Mutations in a minibinder against a SnoaL-like domain-containing protein

The target was a SnoaL-like domain-containing protein from Alphaproteobacteria.

Target sequence: MARRNPGDRRKDAPVNSAVRPRGVTVQLLEDIGAAFNRHDIDAIIGFFAEDGEFDNARGPEIFGRRHTGKAELRAFFGELMAALPDIQWHAIDNRVDGDKGYSQWHRQATLPDGTVQDWLGLDIFTFKDGLIAKKDTYFKIVE

Starting 73-residue binder: MSSDEAKDLLAFLYNFISNNPGLSPKVREKIKRILKKVYKEFYDDEDIFIELMKVWRKLEENEEARRRRRRRR

This is the structural model for those sequences.
């Protein structure tokens, strides 16, 4: 008899027990944002599919500049956080629709000369099996 | 300047600074002005921004090494 083990999916989970996310939820978006705000590279990369994509807001292509796969993502996000050690994304709104997630935020960071970088942005996430298949980033341009 | 041209310029500056550990204050200031212009044009291009910050840090390392040699004299 094959053992059906709902250990990770408790049949009568307590009312106050931690949610075990299976799909795309607002909580998943909040967890991703928190990992970015902690600068927790391992946690960040853990949210991505093995071949997950990050499309930077600006680049030579119509989609900006694409980073593909965990090695490239780790390098990019690690270098970004090294460049801006106090960078934070303050949540404005998080929405989900099927396998899509939408995170609006106010990004703040201090440049080496002490000035504050301060802008609005949006991530459009596409999820596959609960992991980020694509993080598509957009900024409001500040002139 | 295009983003590819910016990347090429930053790569050139990185190598130039790395190969010239005793840059004069005048040359260092000119490089800083170039970096500020690149920043003004490309601050929202995070790939360019990361490369710009690498050049900036290499320039700071160059200045500290120069100061250390001057104090030893």
């Amino acid at each position: 008899m094959a053992r059906r083990n709902p250990g990770d999916r408790r049949k009568d989970a307590p009312v106050n027990s931690a949610v075990r996310p299976r799909g795309v939820t607002v909580q998943l978006l909040e967890d991703i944002g928190a990992a970015f705000n902690r600068h927790d590279i391992d946690a960040i990369i853990g949210f991505f599919a093995e071949d997950g994509e990050f499309d930077n807001a600006r680049g030579p292509e119509i989609f900006g500049r694409r980073h593909t796969g965990k090695a490239e993502l780790r390098a990019f996000f690690g270098e970004l956080m090294a460049a801006l050690p106090d960078i934070q994304w303050h949540a404005i709104d998080n929405r989900v629709d099927g396998d899509k997630g939408y995170s609006q935020w106010h990004r703040q960071a201090t440049l080496p000369d002490g000035t504050v970088q301060d802008w609005l942005g949006l991530d459009i996430f596409t999820f596959k099996d609960g992991l980020i298949a694509k993080k598509d980033t957009y900024f409001k341009i500040v002139e | 300047m295009s983003s590819d041209e910016a990347k090429d310029l930053l790569a050139f500056l990185y190598n130039f600074i790395s190969n010239n550990p005793g840059l004069s204050p005048k040359v260092r200031e000119k490089i800083k002005r170039i970096l500020k212009k690149v920043y003004k044009e490309f601050y929202d291009d995070e790939d360019i921004f990361i490369e710009l910050m690498k050049v900036w840090r290499k320039l700071e390392e160059n200045e500290e090494a120069r100061r250390r040699r001057r104090r030893r004299r």

All structures and binding effects described here were computed, and none has been checked by experiment.

1. If tested, E46D/M53V should come out ahead of the starting design. In the binder's third helix, the shorter Asp46 kept the salt bridge to target Arg107 and the packing on Phe76 and Leu80, but no longer reached Phe139. Val53 covered target Ala83 and Pro112 as methionine had, and binder Trp56 gained contact with target Asp113. Shorter side chains may make these contacts at less cost in flexibility, although neither mutation was examined alone. Both were carried forward.

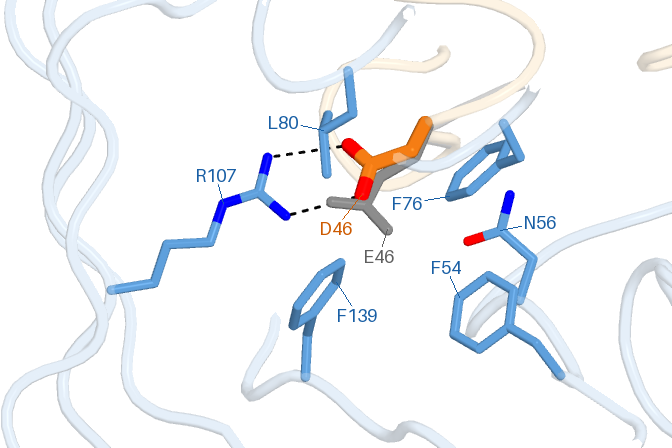
E46D near target Phe76, Leu80, Arg107 and Phe139, with the old side chain in gray, the new one in orange and target residues in blue. The close-ups each come from a single predicted structure, whose polar contacts are dashed; the description keeps to bonds found in a majority of the models.

2. Predicted affinity after K7I/K54M was greatly reduced relative to the best design so far. In the first helix, Ile7 removed a positive charge near target Arg65 but hardly touched that residue, and binder Ser3 lost its hydrogen bond to it. In the third helix, Met54 gave up the salt bridge to target Glu79 and found no stable partner. These losses may have outweighed any relief of repulsion, and the mutant was discarded.

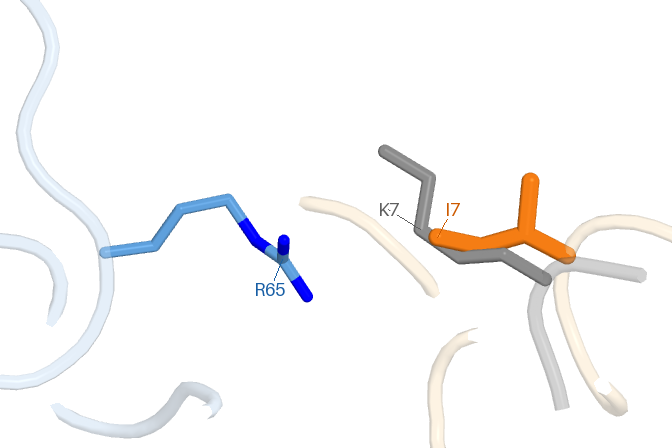
K7I beside target Arg65.

3. The modeled interface after D47M/R57F was plausibly far less stable, and the pair was dropped. Binder Asp47 had formed hydrogen bonds to target Asn56 and His67 and a salt bridge to Arg65, while binder Arg57 had bonded to the backbone of target Ala82. Hydrophobic replacements are ill suited to either role. However, the mutant could not be placed reliably on the target, so its contacts were unknown.

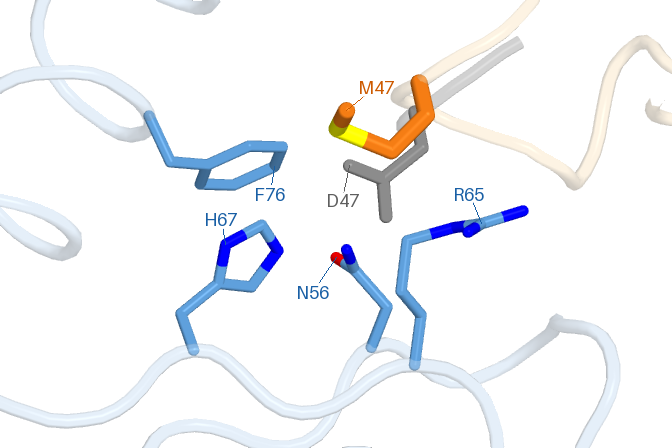
D47M with target Asn56, Arg65, His67 and Phe76.

4. Y39I/D45E was predicted to leave the binder about as sticky toward the target as the best design so far. The longer loop residue Glu45 formed salt bridges to target Arg58 and Arg65. In the second helix, however, Ile39 only grazed target Leu111, on which tyrosine had packed, and the bonds to target Gln117 and from binder Ser3 to Arg65 disappeared. Gains and losses may have canceled, and neither mutation was kept.

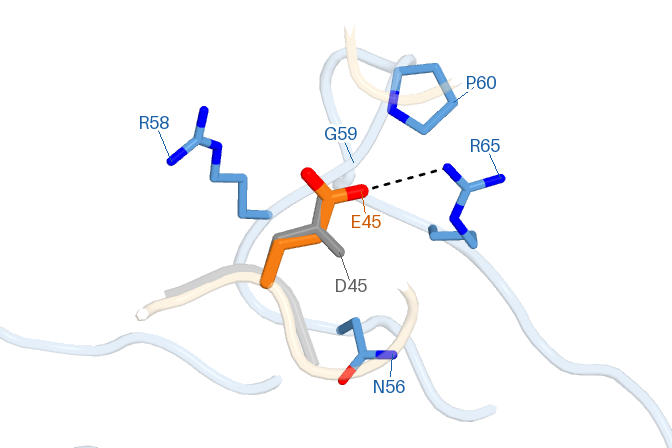
D45E near target Arg58, Gly59, Pro60 and Arg65.

5. Under D44W/D46E, the computed interface became much weaker, and the mutant was rejected. No dependable binding arrangement emerged. Binder Asp44 had paired with target Arg58 and packed on Ile141 from the loop between the second and third helices. Because Glu46 had been accommodated in the starting design, the bulky tryptophan was the likelier cause, though this was not isolated.

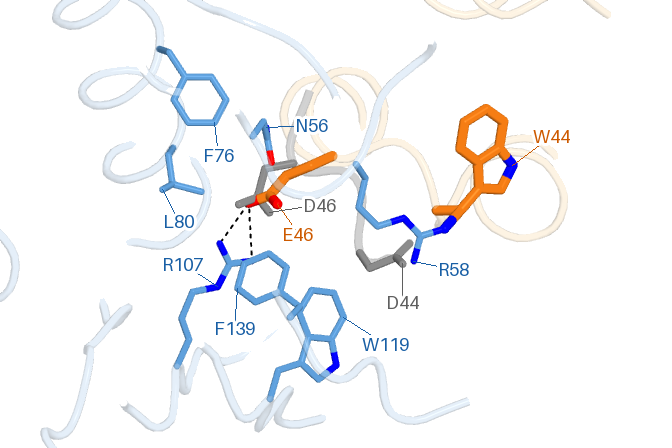
D46E and D44W among target Arg58, Phe76, Arg107, Trp119 and Phe139.

6. The binder carrying D44G/D47E roughly matched the best design so far in predicted binding and was not retained. Gly44 gave up the salt bridge to target Arg58, while binder Tyr43 gained a backbone hydrogen bond to that arginine and packing on Ile141. Glu47 still paired with target Arg65 but lost Asn56, His67 and Phe76. The new loop contacts may have offset these losses, and position 44 apparently did not require a charge.

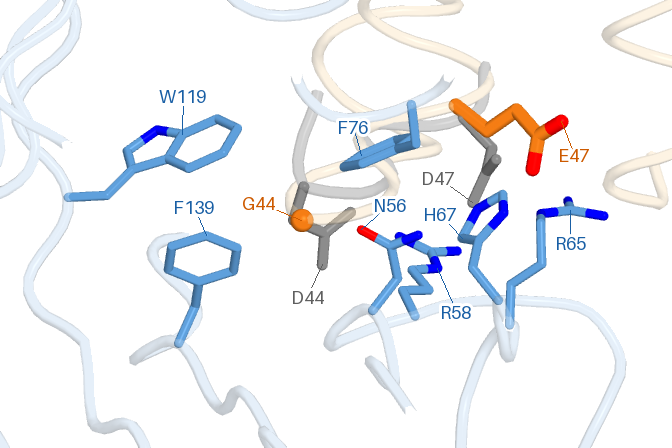
D47E and D44G with target Asn56, Arg58, Arg65, His67 and Trp119.

7. In a binding test, Y43W/R57Q would be expected to fall behind the best design so far. In the binder loop, Trp43 added packing on target Phe139 and Ile141 but lost the tyrosine's hydrogen bond to the Val142 backbone. The shorter Gln57 lost the bond to the backbone of target Ala82. Extra hydrophobic contact seemingly did not compensate for these polar losses, and the pair was set aside.

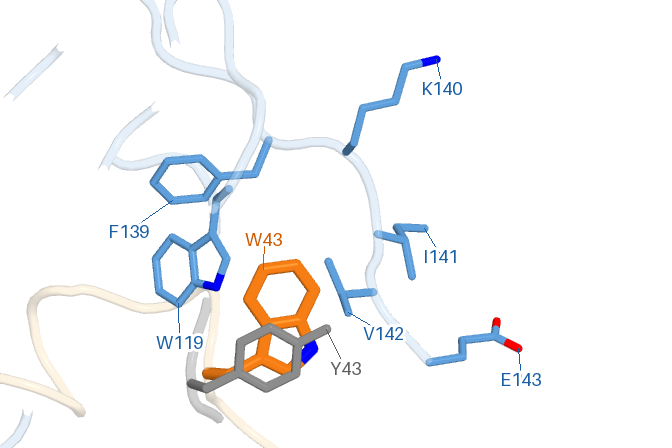
Y43W against target Trp119, Phe139, Ile141 and Val142.

8. Computed affinity after D46N dropped sharply, so Asp46 stayed. The binder's Asn46 formed hydrogen bonds to target Asn56 and Arg107 and still touched Phe76, but the salt bridge and the Leu80 contact were gone. Since asparagine is nearly the same size as aspartate, this single mutation pointed to the negative charge facing Arg107 as the important feature.

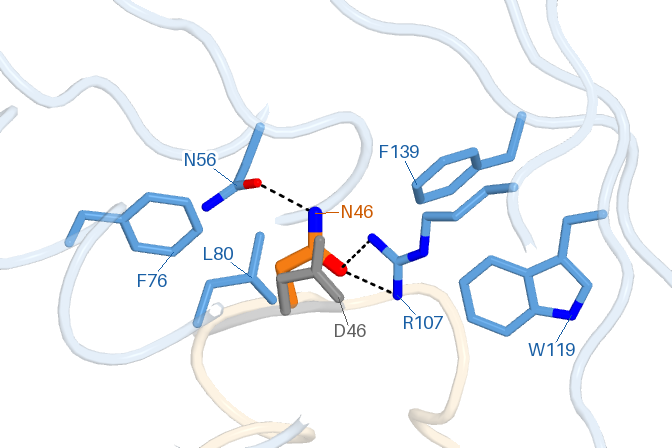
D46N among target Asn56, Phe76, Leu80 and Arg107.

9. The interface modeled for W56Y was plausibly more stable than that of the best design so far, and the mutation was adopted. In the binder's third helix, Tyr56 kept the packing on target Pro112 but no longer touched Asp113. Aromatic rings pack well against proline, and the smaller ring may have suited this target loop, but no new contact explained the gain.

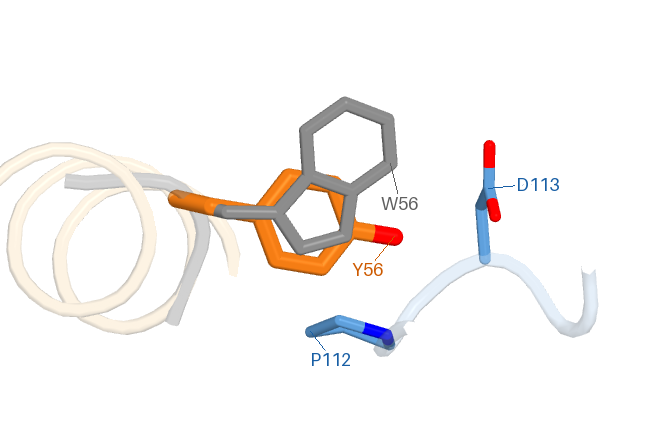
W56Y beside target Pro112 and Asp113.

10. Y43I/D44G made the binder stickier toward the target in the prediction, and both loop mutations were carried forward. Ile43 kept the packing on target Trp119, exchanged Val142 for Ile141 and Glu143, and formed a backbone hydrogen bond to Arg58. Gly44 made only light contacts, and binder Phe42 left target Arg58. The same backbone bond had appeared with Gly44 in mutant 6, suggesting that glycine let the loop settle differently, although the gain could not be assigned to either mutation.

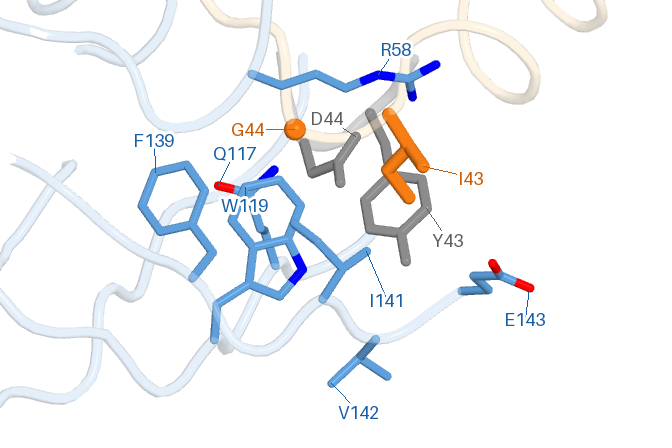
Y43I and D44G near target Arg58, Trp119, Ile141 and Glu143.

11. Under D45N/D47E, the predicted interface became neither appreciably stronger nor weaker, and the pair was not kept. Binder Asn45 rested on target Arg58 as aspartate had. Glu47 again preserved the salt bridge to target Arg65 while losing the hydrogen bonds to Asn56 and His67. Together with mutants 3 and 6, this suggested that charge mattered more at position 47 than those bonds did.

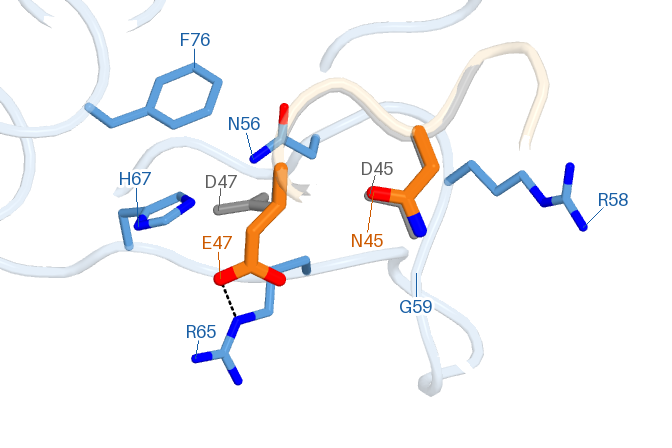
D47E and D45N with target Asn56, Arg58, Arg65 and His67.

12. The binder bearing D45N/E61A was computed to bind about as well as the best design so far, which it did not replace. Asn45 again packed on target Arg58, and position 61 in the third helix had no persistent target contact before or after. Neither acid had formed a salt bridge with the target, which probably explained why both were dispensable.

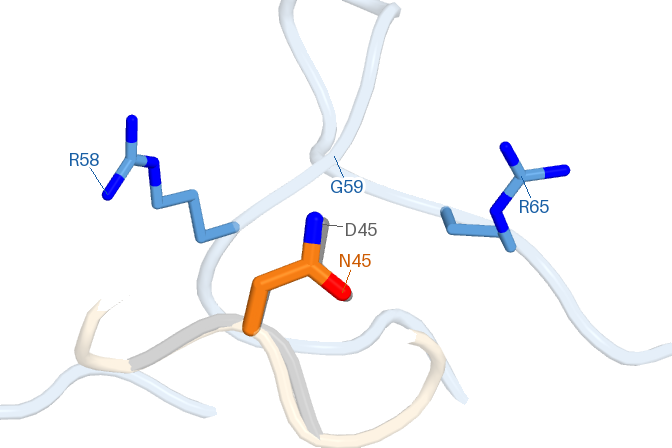
D45N near target Arg58, Gly59 and Arg65.

13. If assayed, P21G/D45N should come out about level with the best design so far. Binder loop position 21 made no lasting contact with the target as proline or glycine, and Asn45 stayed against target Arg58. Binder Asp47 lost its packing on target Phe76 at no evident cost. The mutations appeared tolerated but were not adopted.

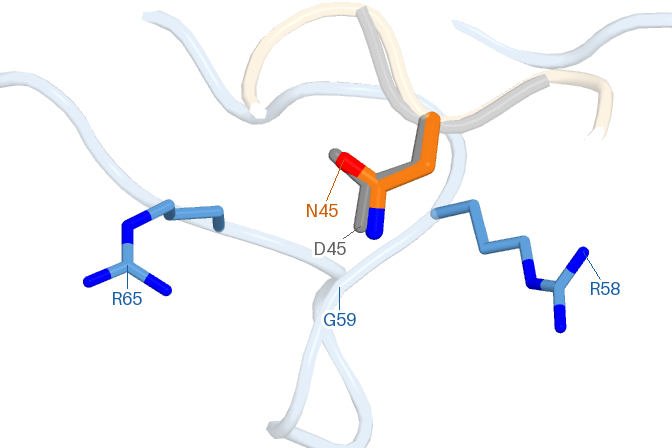
D45N alongside target Arg58, Gly59 and Arg65.

14. Predicted affinity after I50M/Y56R was much lower, and both mutations were discarded. Binder Ile50 had packed against Phe76, Glu79 and Leu80 on a target helix, and Tyr56 against target Pro112. Replacing a compact branched side chain and an aromatic ring with long, flexible ones may have spoiled this fit, but the model gave no trustworthy placement from which to judge.

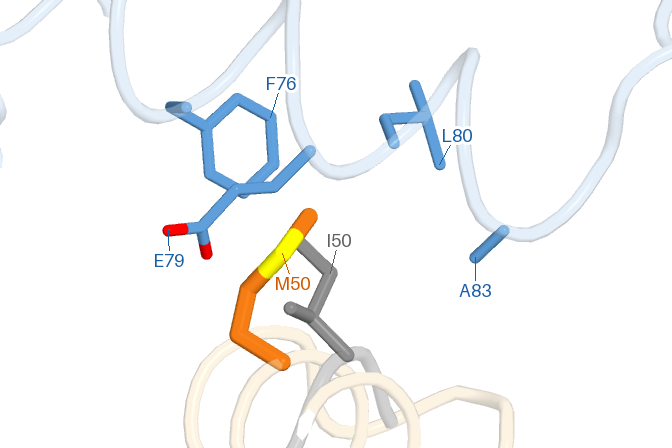
I50M facing target Phe76, Glu79, Leu80 and Ala83.

15. With E41W/D46L, the modeled interface was plausibly much less stable, and the mutant was not pursued. In the binder's second helix, Trp41 kept the backbone hydrogen bond to target Arg58. Leu46 packed on target Asn56, Phe76, Leu80 and Phe139 but could not pair with Arg107. In line with mutant 8, the lost charge was the likely cause, despite the largely hydrophobic surroundings.

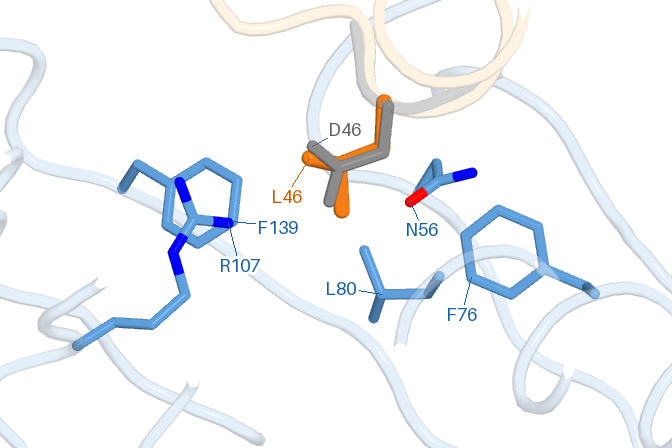
D46L among target Asn56, Phe76, Leu80, Arg107 and Phe139.

16. E41K/I43V was predicted to make the binder no more or less sticky toward the target, and it was not kept. Lys41 retained the hydrogen bond to target Arg58, which ran through the binder backbone and so plausibly survived the charge reversal. Val43 kept its own backbone bond to Arg58 and its packing on target Trp119 and Ile141, losing only Glu143.

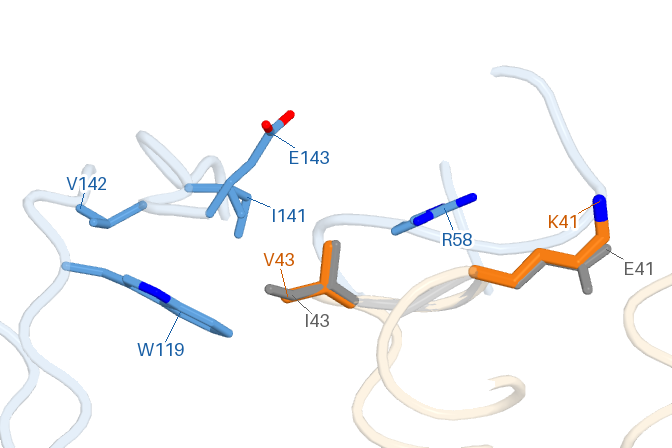
I43V and E41K near target Arg58, Trp119, Ile141 and Glu143.

The best design overall was mutant 10, which carried Y43I/D44G/E46D/M53V/W56Y. It was predicted to bind far better than the starting design, with a confidently modeled interface.

Final sequence: MSSDEAKDLLAFLYNFISNNPGLSPKVREKIKRILKKVYKEFIGDDDIFIELVKVYRKLEENEEARRRRRRRR

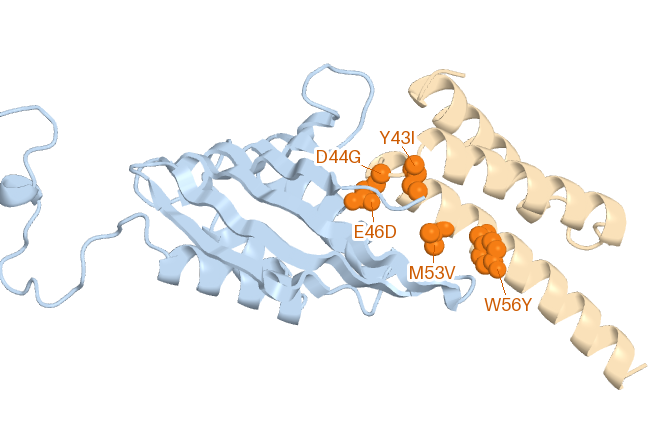
The whole final complex, with the target in pale blue, the binder in pale orange and the side chains that differ from the start as orange spheres.

The predictions favored an interface carried by the binder's third helix and the loop before it. The clearest requirement was an acid at binder position 46 facing target Arg107, with aspartate in the best design. Either acid served at position 47 opposite target Arg65. Along the helix, the favored design placed hydrophobic Phe49 on target Leu84 and Leu111, Ile50 on Phe76 and Leu80, and Val53 on Ala83 and Pro112. Tyrosine was preferred to tryptophan at position 56 against target Pro112. In the loop, isoleucine or valine at 43 with glycine at 44 allowed packing on target Trp119 and Ile141 and a backbone bond to Arg58. Binder positions 21, 45 and 61 tolerated the changes tried, and position 41 accepted lysine.

The predictions argued most directly against neutralizing position 46. On the weaker evidence of paired mutations, they also disfavored tryptophan at 43 or 44, methionine at 47 or 50, arginine at 56, and removing binder Lys54 or Arg57, which engaged target Glu79 and the Ala82 backbone, respectively.